Designing a minibinder against a polygalacturonase inhibitor-like protein

How does a small protein grip a surface where acidic and polar side chains lie among aromatic and aliphatic ones? Covering the oily groups releases water, but any polar group buried along the way needs a new partner. That is the problem posed by this site on a polygalacturonase inhibitor-like protein from Nelumbo nucifera.

The target sequence is: MLSGKIPKSFGHLNCEELYLSSNKLTGDASILLRENATMTSMILSWNRLDYDLSKIKFAKNLAFLDLSHNRIRRSIPKQITELDNLQLGYNLLCGMIPFGGKVQQLGARSFVHNLCLRGAPLPDCN

The starting binder, 88 residues long, is: MASLYKLLKILGLDDVDKDLRILQKFLKYLKDGDKKKAEEILEKIKKKAKEKGYTDEEFDKIVERVIRKAKEGKILVKDGKEVFEGIN

Modelled complex:
Amino acid sequence: MLSGKIPKSFGHLNCEELYLSSNKLTGDASILLRENATMTSMILSWNRLDYDLSKIKFAKNLAFLDLSHNRIRRSIPKQITELDNLQLGYNLLCGMIPFGGKVQQLGARSFVHNLCLRGAPLPDCN
Amino acid sequence: MASLYKLLKILGLDDVDKDLRILQKFLKYLKDGDKKKAEEILEKIKKKAKEKGYTDEEFDKIVERVIRKAKEGKILVKDGKEVFEGIN
Repeated sequence: MLSGKIPKSFGHLNCEELYLSSNKLTGDASILLRENATMTSMILSWNRLDYDLSKIKFAKNLAFLDLSHNRIRRSIPKQITELDNLQLGYNLLCGMIPFGGKVQQLGARSFVHNLCLRGAPLPDCN
Repeated sequence: MASLYKLLKILGLDDVDKDLRILQKFLKYLKDGDKKKAEEILEKIKKKAKEKGYTDEEFDKIVERVIRKAKEGKILVKDGKEVFEGIN
């Protein structure tokens, strides 16, 4: 069972697909998400990650990112439109979901159960 | 190119954690040398791939890439319930 902050040594991983779901990781994933990281797919769901997503730059080759069931805060940055798939449900996010890329094709479940997310693919509340 | 992610897409992505556990079993059986059980999992995924319009060739290339990357240490899985880093 992994706990605590993501170790800085993980920034030196040479893997392409990293799946760390159902651990007790805290803090932010910035060391894994840096622009020069090698990751193309990451599942970090069901942890205790707690950081401001709006300030994160994503690795240029990142295609799939699952951060669902964490404590991720603030707004969703426009850079997520560059991803093939993104799972952000069950977090503390707020604001408009960026328009573009494949975002509107992901379905509402990718964004449900946040503080105040709005916009497609979430349904309108009449 | 995210090779294991392509198998997750074939499984449907409705319950990513469930789908990932299926793929973790596949990788474990490969590592353990249990080719029969590994093939049983692949046949179930292949059936779903055909339903989604994948040819046998396309599916086989995806699987071949997953196996190769797992052997190269390019796929790391460290679940709180199970830990394994790939296939040697």

In the starting model, the binder's first strand pairs its backbone with the target strand bearing Glu17 and Tyr19, while its first helix meets those residues and target Phe64. All structures and binding effects here, however believable, are computed rather than measured. Each step is compared with the running best.

What does K74H/K78Y do, in the binder's first strand and the loop before it? Predicted binding is improved, and both substitutions are carried forward. Binder His74 keeps the lysine's backbone pairing and adds a hydrogen bond to the backbone of target Asn14. Binder Tyr78 reaches target Leu20 as well as Leu2, plausibly because a ring covers more hydrophobic surface. Elsewhere, target Asp84 gains a hydrogen bond from binder Tyr5 and a salt bridge from binder Lys9. Neither substitution can be credited alone.

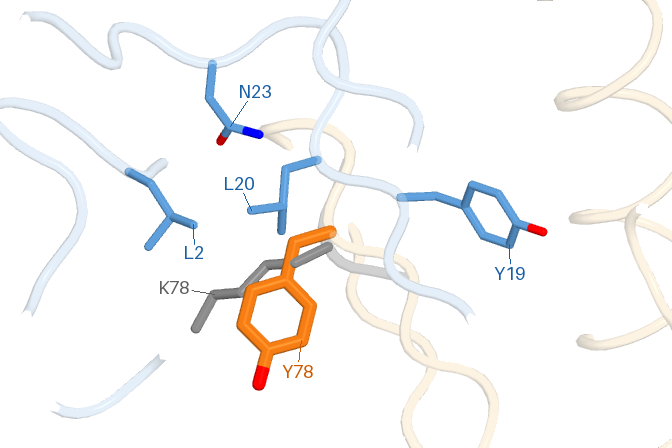
K78Y is shown with the old side chain gray, the new one orange, and target Leu2, Tyr19, Leu20 and Asn23 blue. Throughout, dashed lines are the polar contacts of just the one model drawn; a bond that most other predictions lack is treated as absent in the text.

What happens when Y5F removes a hydroxyl from the first helix? Predicted affinity decreases. Phenylalanine still rests against target Phe64 and adds target Ile43, but the hydrogen bond to target Asp84 disappears, along with binder Lys9's salt bridge. The hydroxyl probably helps tie this helix to the carboxylate, and tyrosine stays.

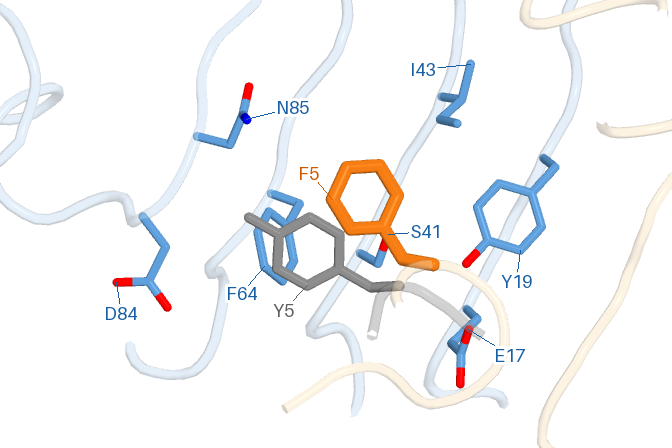
Y5F is shown with target Ile43, Phe64 and Asp84.

How does arginine fare there, in Y5R? It is predicted to be severely damaging. Although arginine might pair with target Asp84, no reliable bound arrangement emerges, so there are no new contacts to inspect. Losing the ring against target Phe64 is one possible cause.

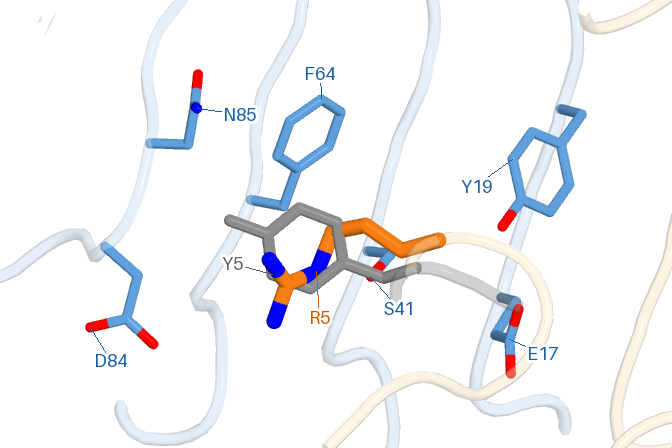
Y5R appears beside target Phe64, Asp84 and Asn85.

What of L8F, a turn further along that helix? This substitution is predicted to be advantageous and joins the running best. The leucine only grazes target Tyr19, Ile43 and Phe64, whereas phenylalanine settles against the first two. The larger side chain seems to fill a hydrophobic gap.

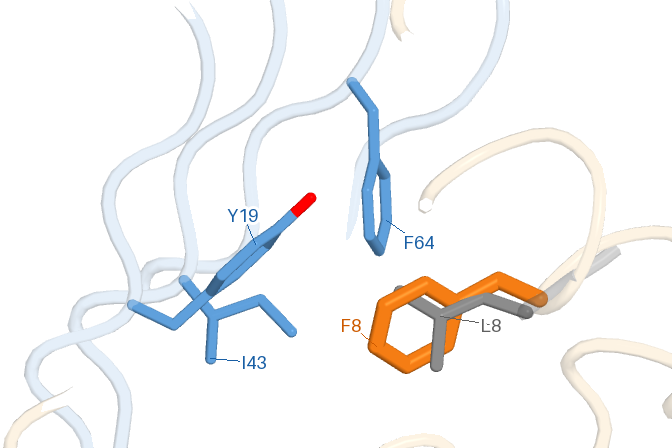
L8F is drawn with target Tyr19, Ile43 and Phe64.

Does reversing a charge in the first strand, with D79R, matter? Predicted affinity increases, and the arginine is kept. Where aspartate hardly reaches the target, arginine hydrogen bonds to target Ser21, and the backbone of binder Gly80 gains a bond to target Asn23. A long hydrogen bond donor appears to suit this polar patch.

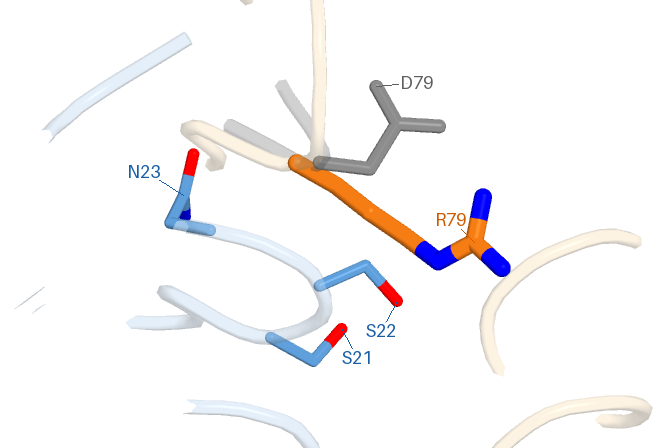
D79R is shown with target Ser21, Ser22 and Asn23.

What follows when D15E lengthens a loop side chain by one carbon? Predicted binding is sharply reduced. Neither residue makes a lasting target contact, yet binder Tyr5 loses its hydrogen bonds to target Glu17 and Asp84. The loop may help position the first helix, but local contacts do not explain the result.

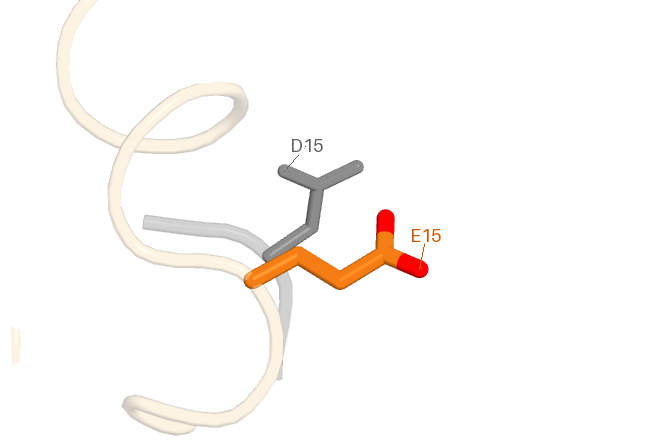
D15E is shown with no target residue near enough to draw.

Can histidine serve in the strand, through R79H? The variant is expected to be a much weaker binder. Histidine touches target Ser21 without arginine's hydrogen bond, and the distant links from binder Tyr5 and Lys9 to target Asp84 vanish. The shorter side chain may seat the whole binder differently.

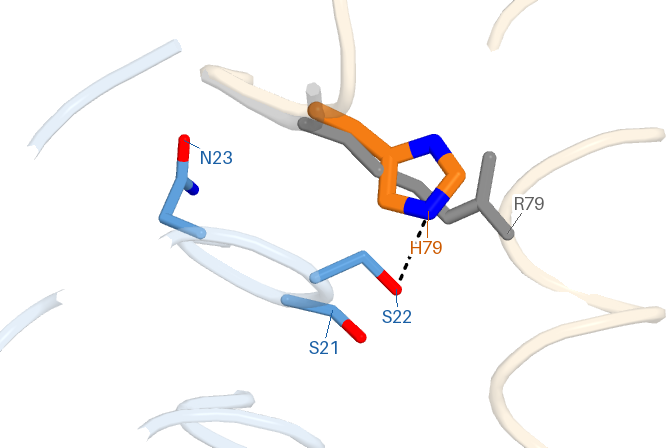
R79H appears with target Ser21, Ser22 and Asn23.

How does the first helix take two larger residues, S3Y/Y5W? Predicted affinity decreases steeply. Binder Tyr3 lacks the serine's side-chain hydrogen bond to target Glu17, and binder Trp5 retains target Phe64 but gives up target Asp84. Either loss could matter, and this step cannot separate them.

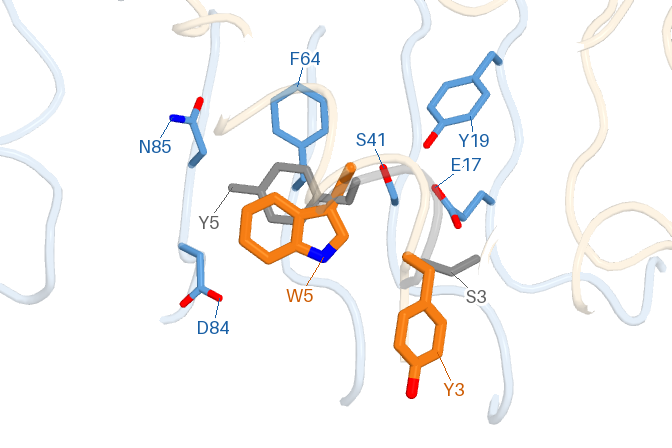
S3Y/Y5W is drawn with target Glu17, Phe64 and Asp84.

What does a ring do in the middle of the strand, with L76Y? Predicted binding is reduced. Binder Leu76 nestles against target Leu13, Cys15 and Leu18. Tyrosine preserves the backbone pairing but loses target Leu18, suggesting that a branched aliphatic shape fits better.

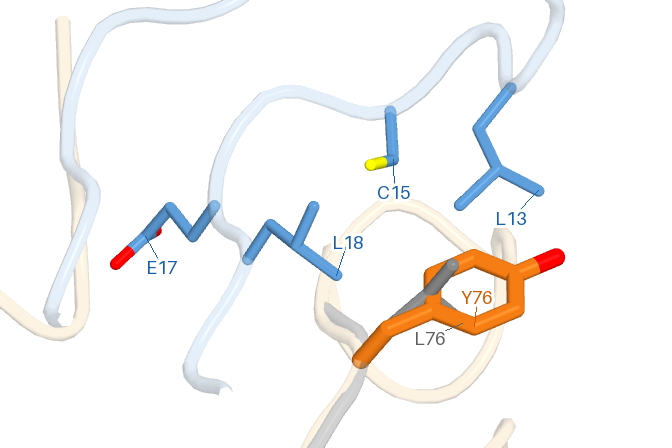
L76Y is shown with target Leu13, Cys15 and Leu18.

And a small polar residue there, L76N? This is predicted to be highly damaging. Backbone pairing again survives, but asparagine loses both target leucines and touches only target Cys15 in that cluster. Together, the two variants suggest that the strand needs hydrophobic packing alongside its hydrogen bonds.

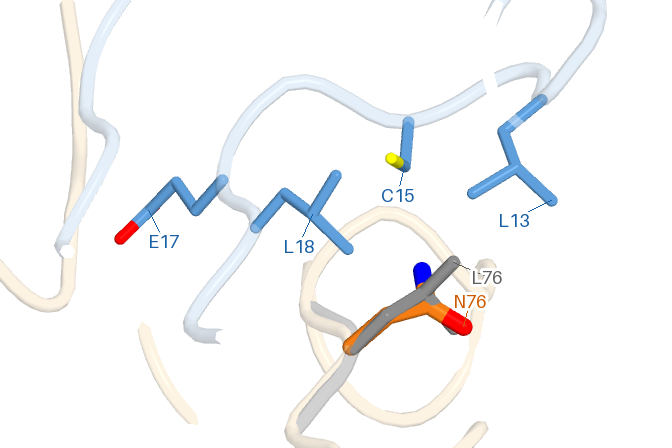
L76N is shown with target Leu13, Cys15 and Leu18.

What if helix and strand change together, in Y5K/I75F? A far weaker binder is expected. Beforehand, binder Tyr5 engages target Phe64 and Asp84, and binder Ile75 lies against target Glu17. Afterward, the binder cannot be placed with confidence. The result resembles Y5R, though the phenylalanine may contribute too.

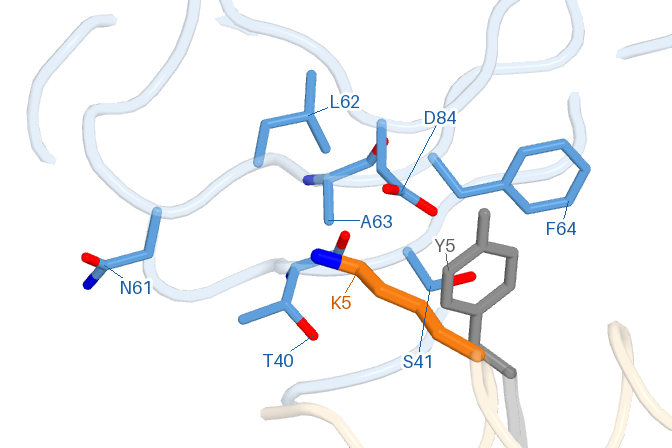
Y5K, with the variant laid onto the earlier design's pose, is shown near target Ser41, Phe64 and Asp84.

Does A2L, near the binder's amino terminus, make a difference? Predicted binding is essentially unchanged, so alanine stays. Leucine trades alanine's contact with target Glu17 for target Thr40 and Ala63, apparently an even exchange.

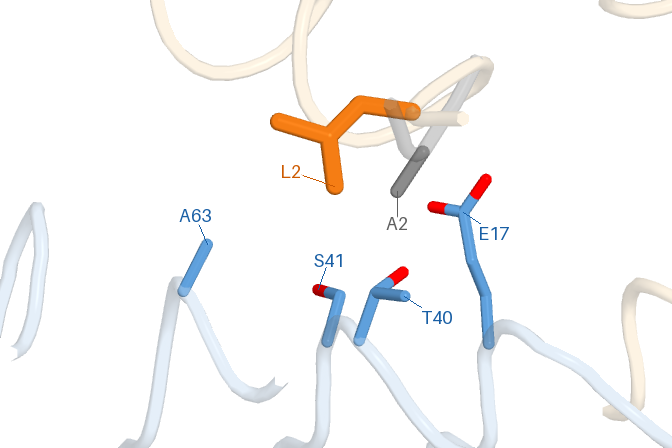
A2L appears with target Glu17, Thr40 and Ala63.

What comes of adding a side chain just after the strand, with G80S? Predicted affinity decreases. The backbone of binder Gly80 hydrogen bonds to target Met1, Ser22 and Asn23, and serine keeps only the bond to Ser22. Glycine's conformational freedom probably lets this loop meet its partners.

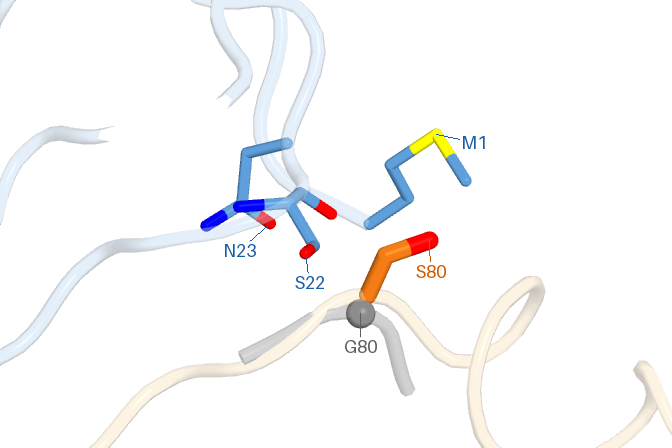
G80S is drawn with target Met1, Ser22 and Asn23.

How about a charge reversal in the fourth helix, K69E? It is predicted to be tolerated, and the running best stands. A salt bridge to target Glu16 gives way to two neighbouring negative charges. The contacts do not explain why this costs so little, although water may screen the pair.

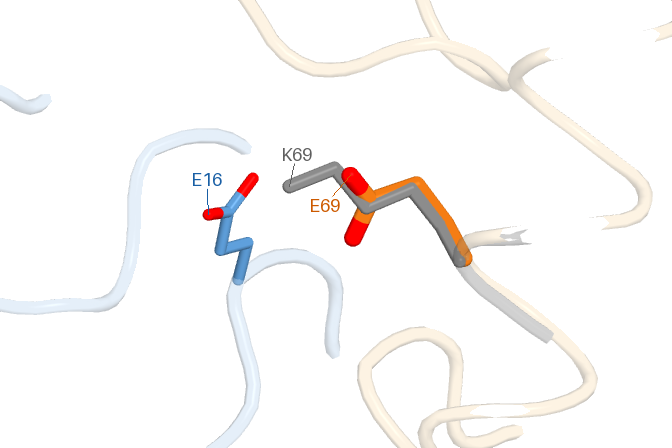
K69E is shown beside target Glu16.

And if that position stays positive, with K69R? Predicted binding is again about the same, and lysine remains. Arginine keeps the salt bridge to target Glu16 without lysine's packing against it. With either charge accepted, this pairing seems to contribute little.

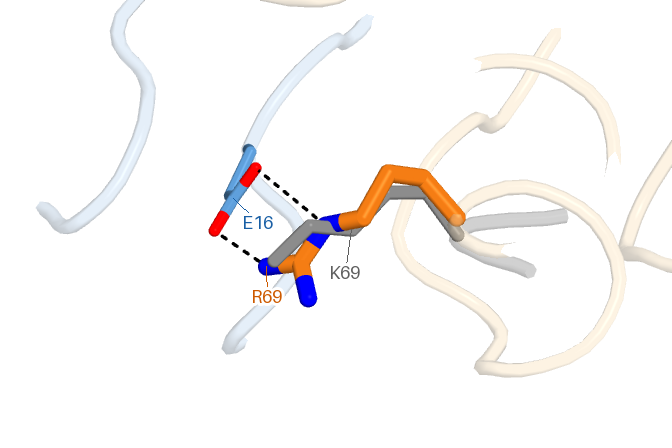
K69R is shown beside target Glu16.

What does threonine do in the loop after the strand, as G80T? Predicted binding is greatly reduced. Of glycine's backbone bonds, only that to target Met1 persists. Threonine's branching likely restricts the loop more than serine does, consistent with its larger penalty.

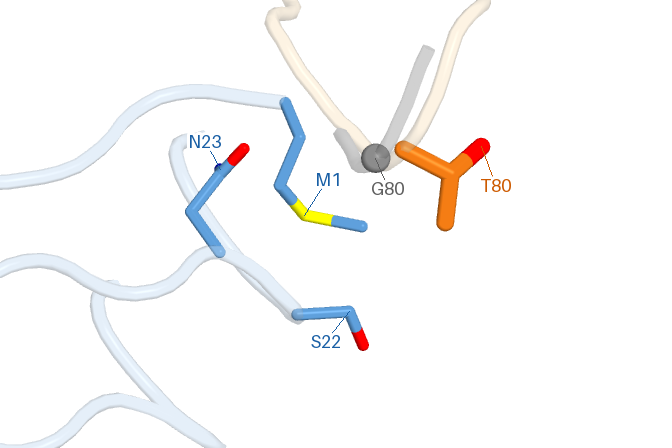
G80T appears with target Met1, Ser22 and Asn23.

The best design overall carries L8F/K74H/K78Y/D79R. Its interface is confidently modelled, and it is expected to be a much stronger binder than the starting design.

Its sequence is: MASLYKLFKILGLDDVDKDLRILQKFLKYLKDGDKKKAEEILEKIKKKAKEKGYTDEEFDKIVERVIRKAKEGHILVYRGKEVFEGIN

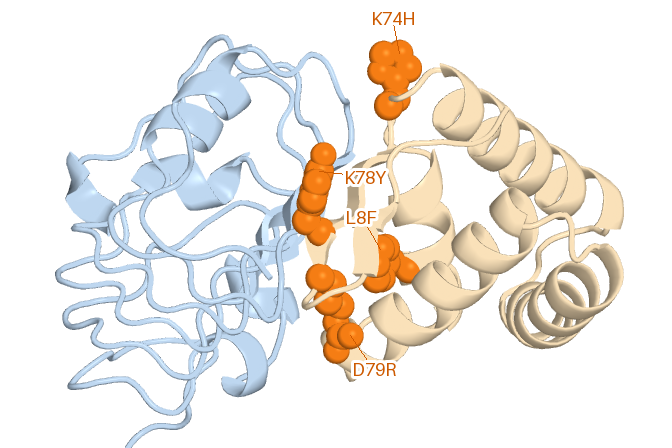
The whole final complex is shown with the target pale blue, the binder pale orange, and side chains that differ from the start as orange spheres.

What, then, does this target want? The predictions favor a binder strand paired with target Glu17 and Tyr19, with aliphatic binder Leu76 against target Leu13, Cys15 and Leu18. Around it, they favor binder His74 and Tyr78, tested only together, a long donor at position 79 for target Ser21, and glycine at 80. In the binder's first helix, they favor Tyr5, offering a ring to target Phe64 and a hydroxyl to target Asp84, and an aromatic residue at 8 for target Tyr19 and Ile43. Binder positions 2 and 69 accept the changes tried. The predictions argue against replacing binder Tyr5, putting a polar or bulky residue at 76, using histidine at 79, adding a side chain at 80, or lengthening binder Asp15, even though it has no steady contact with the target.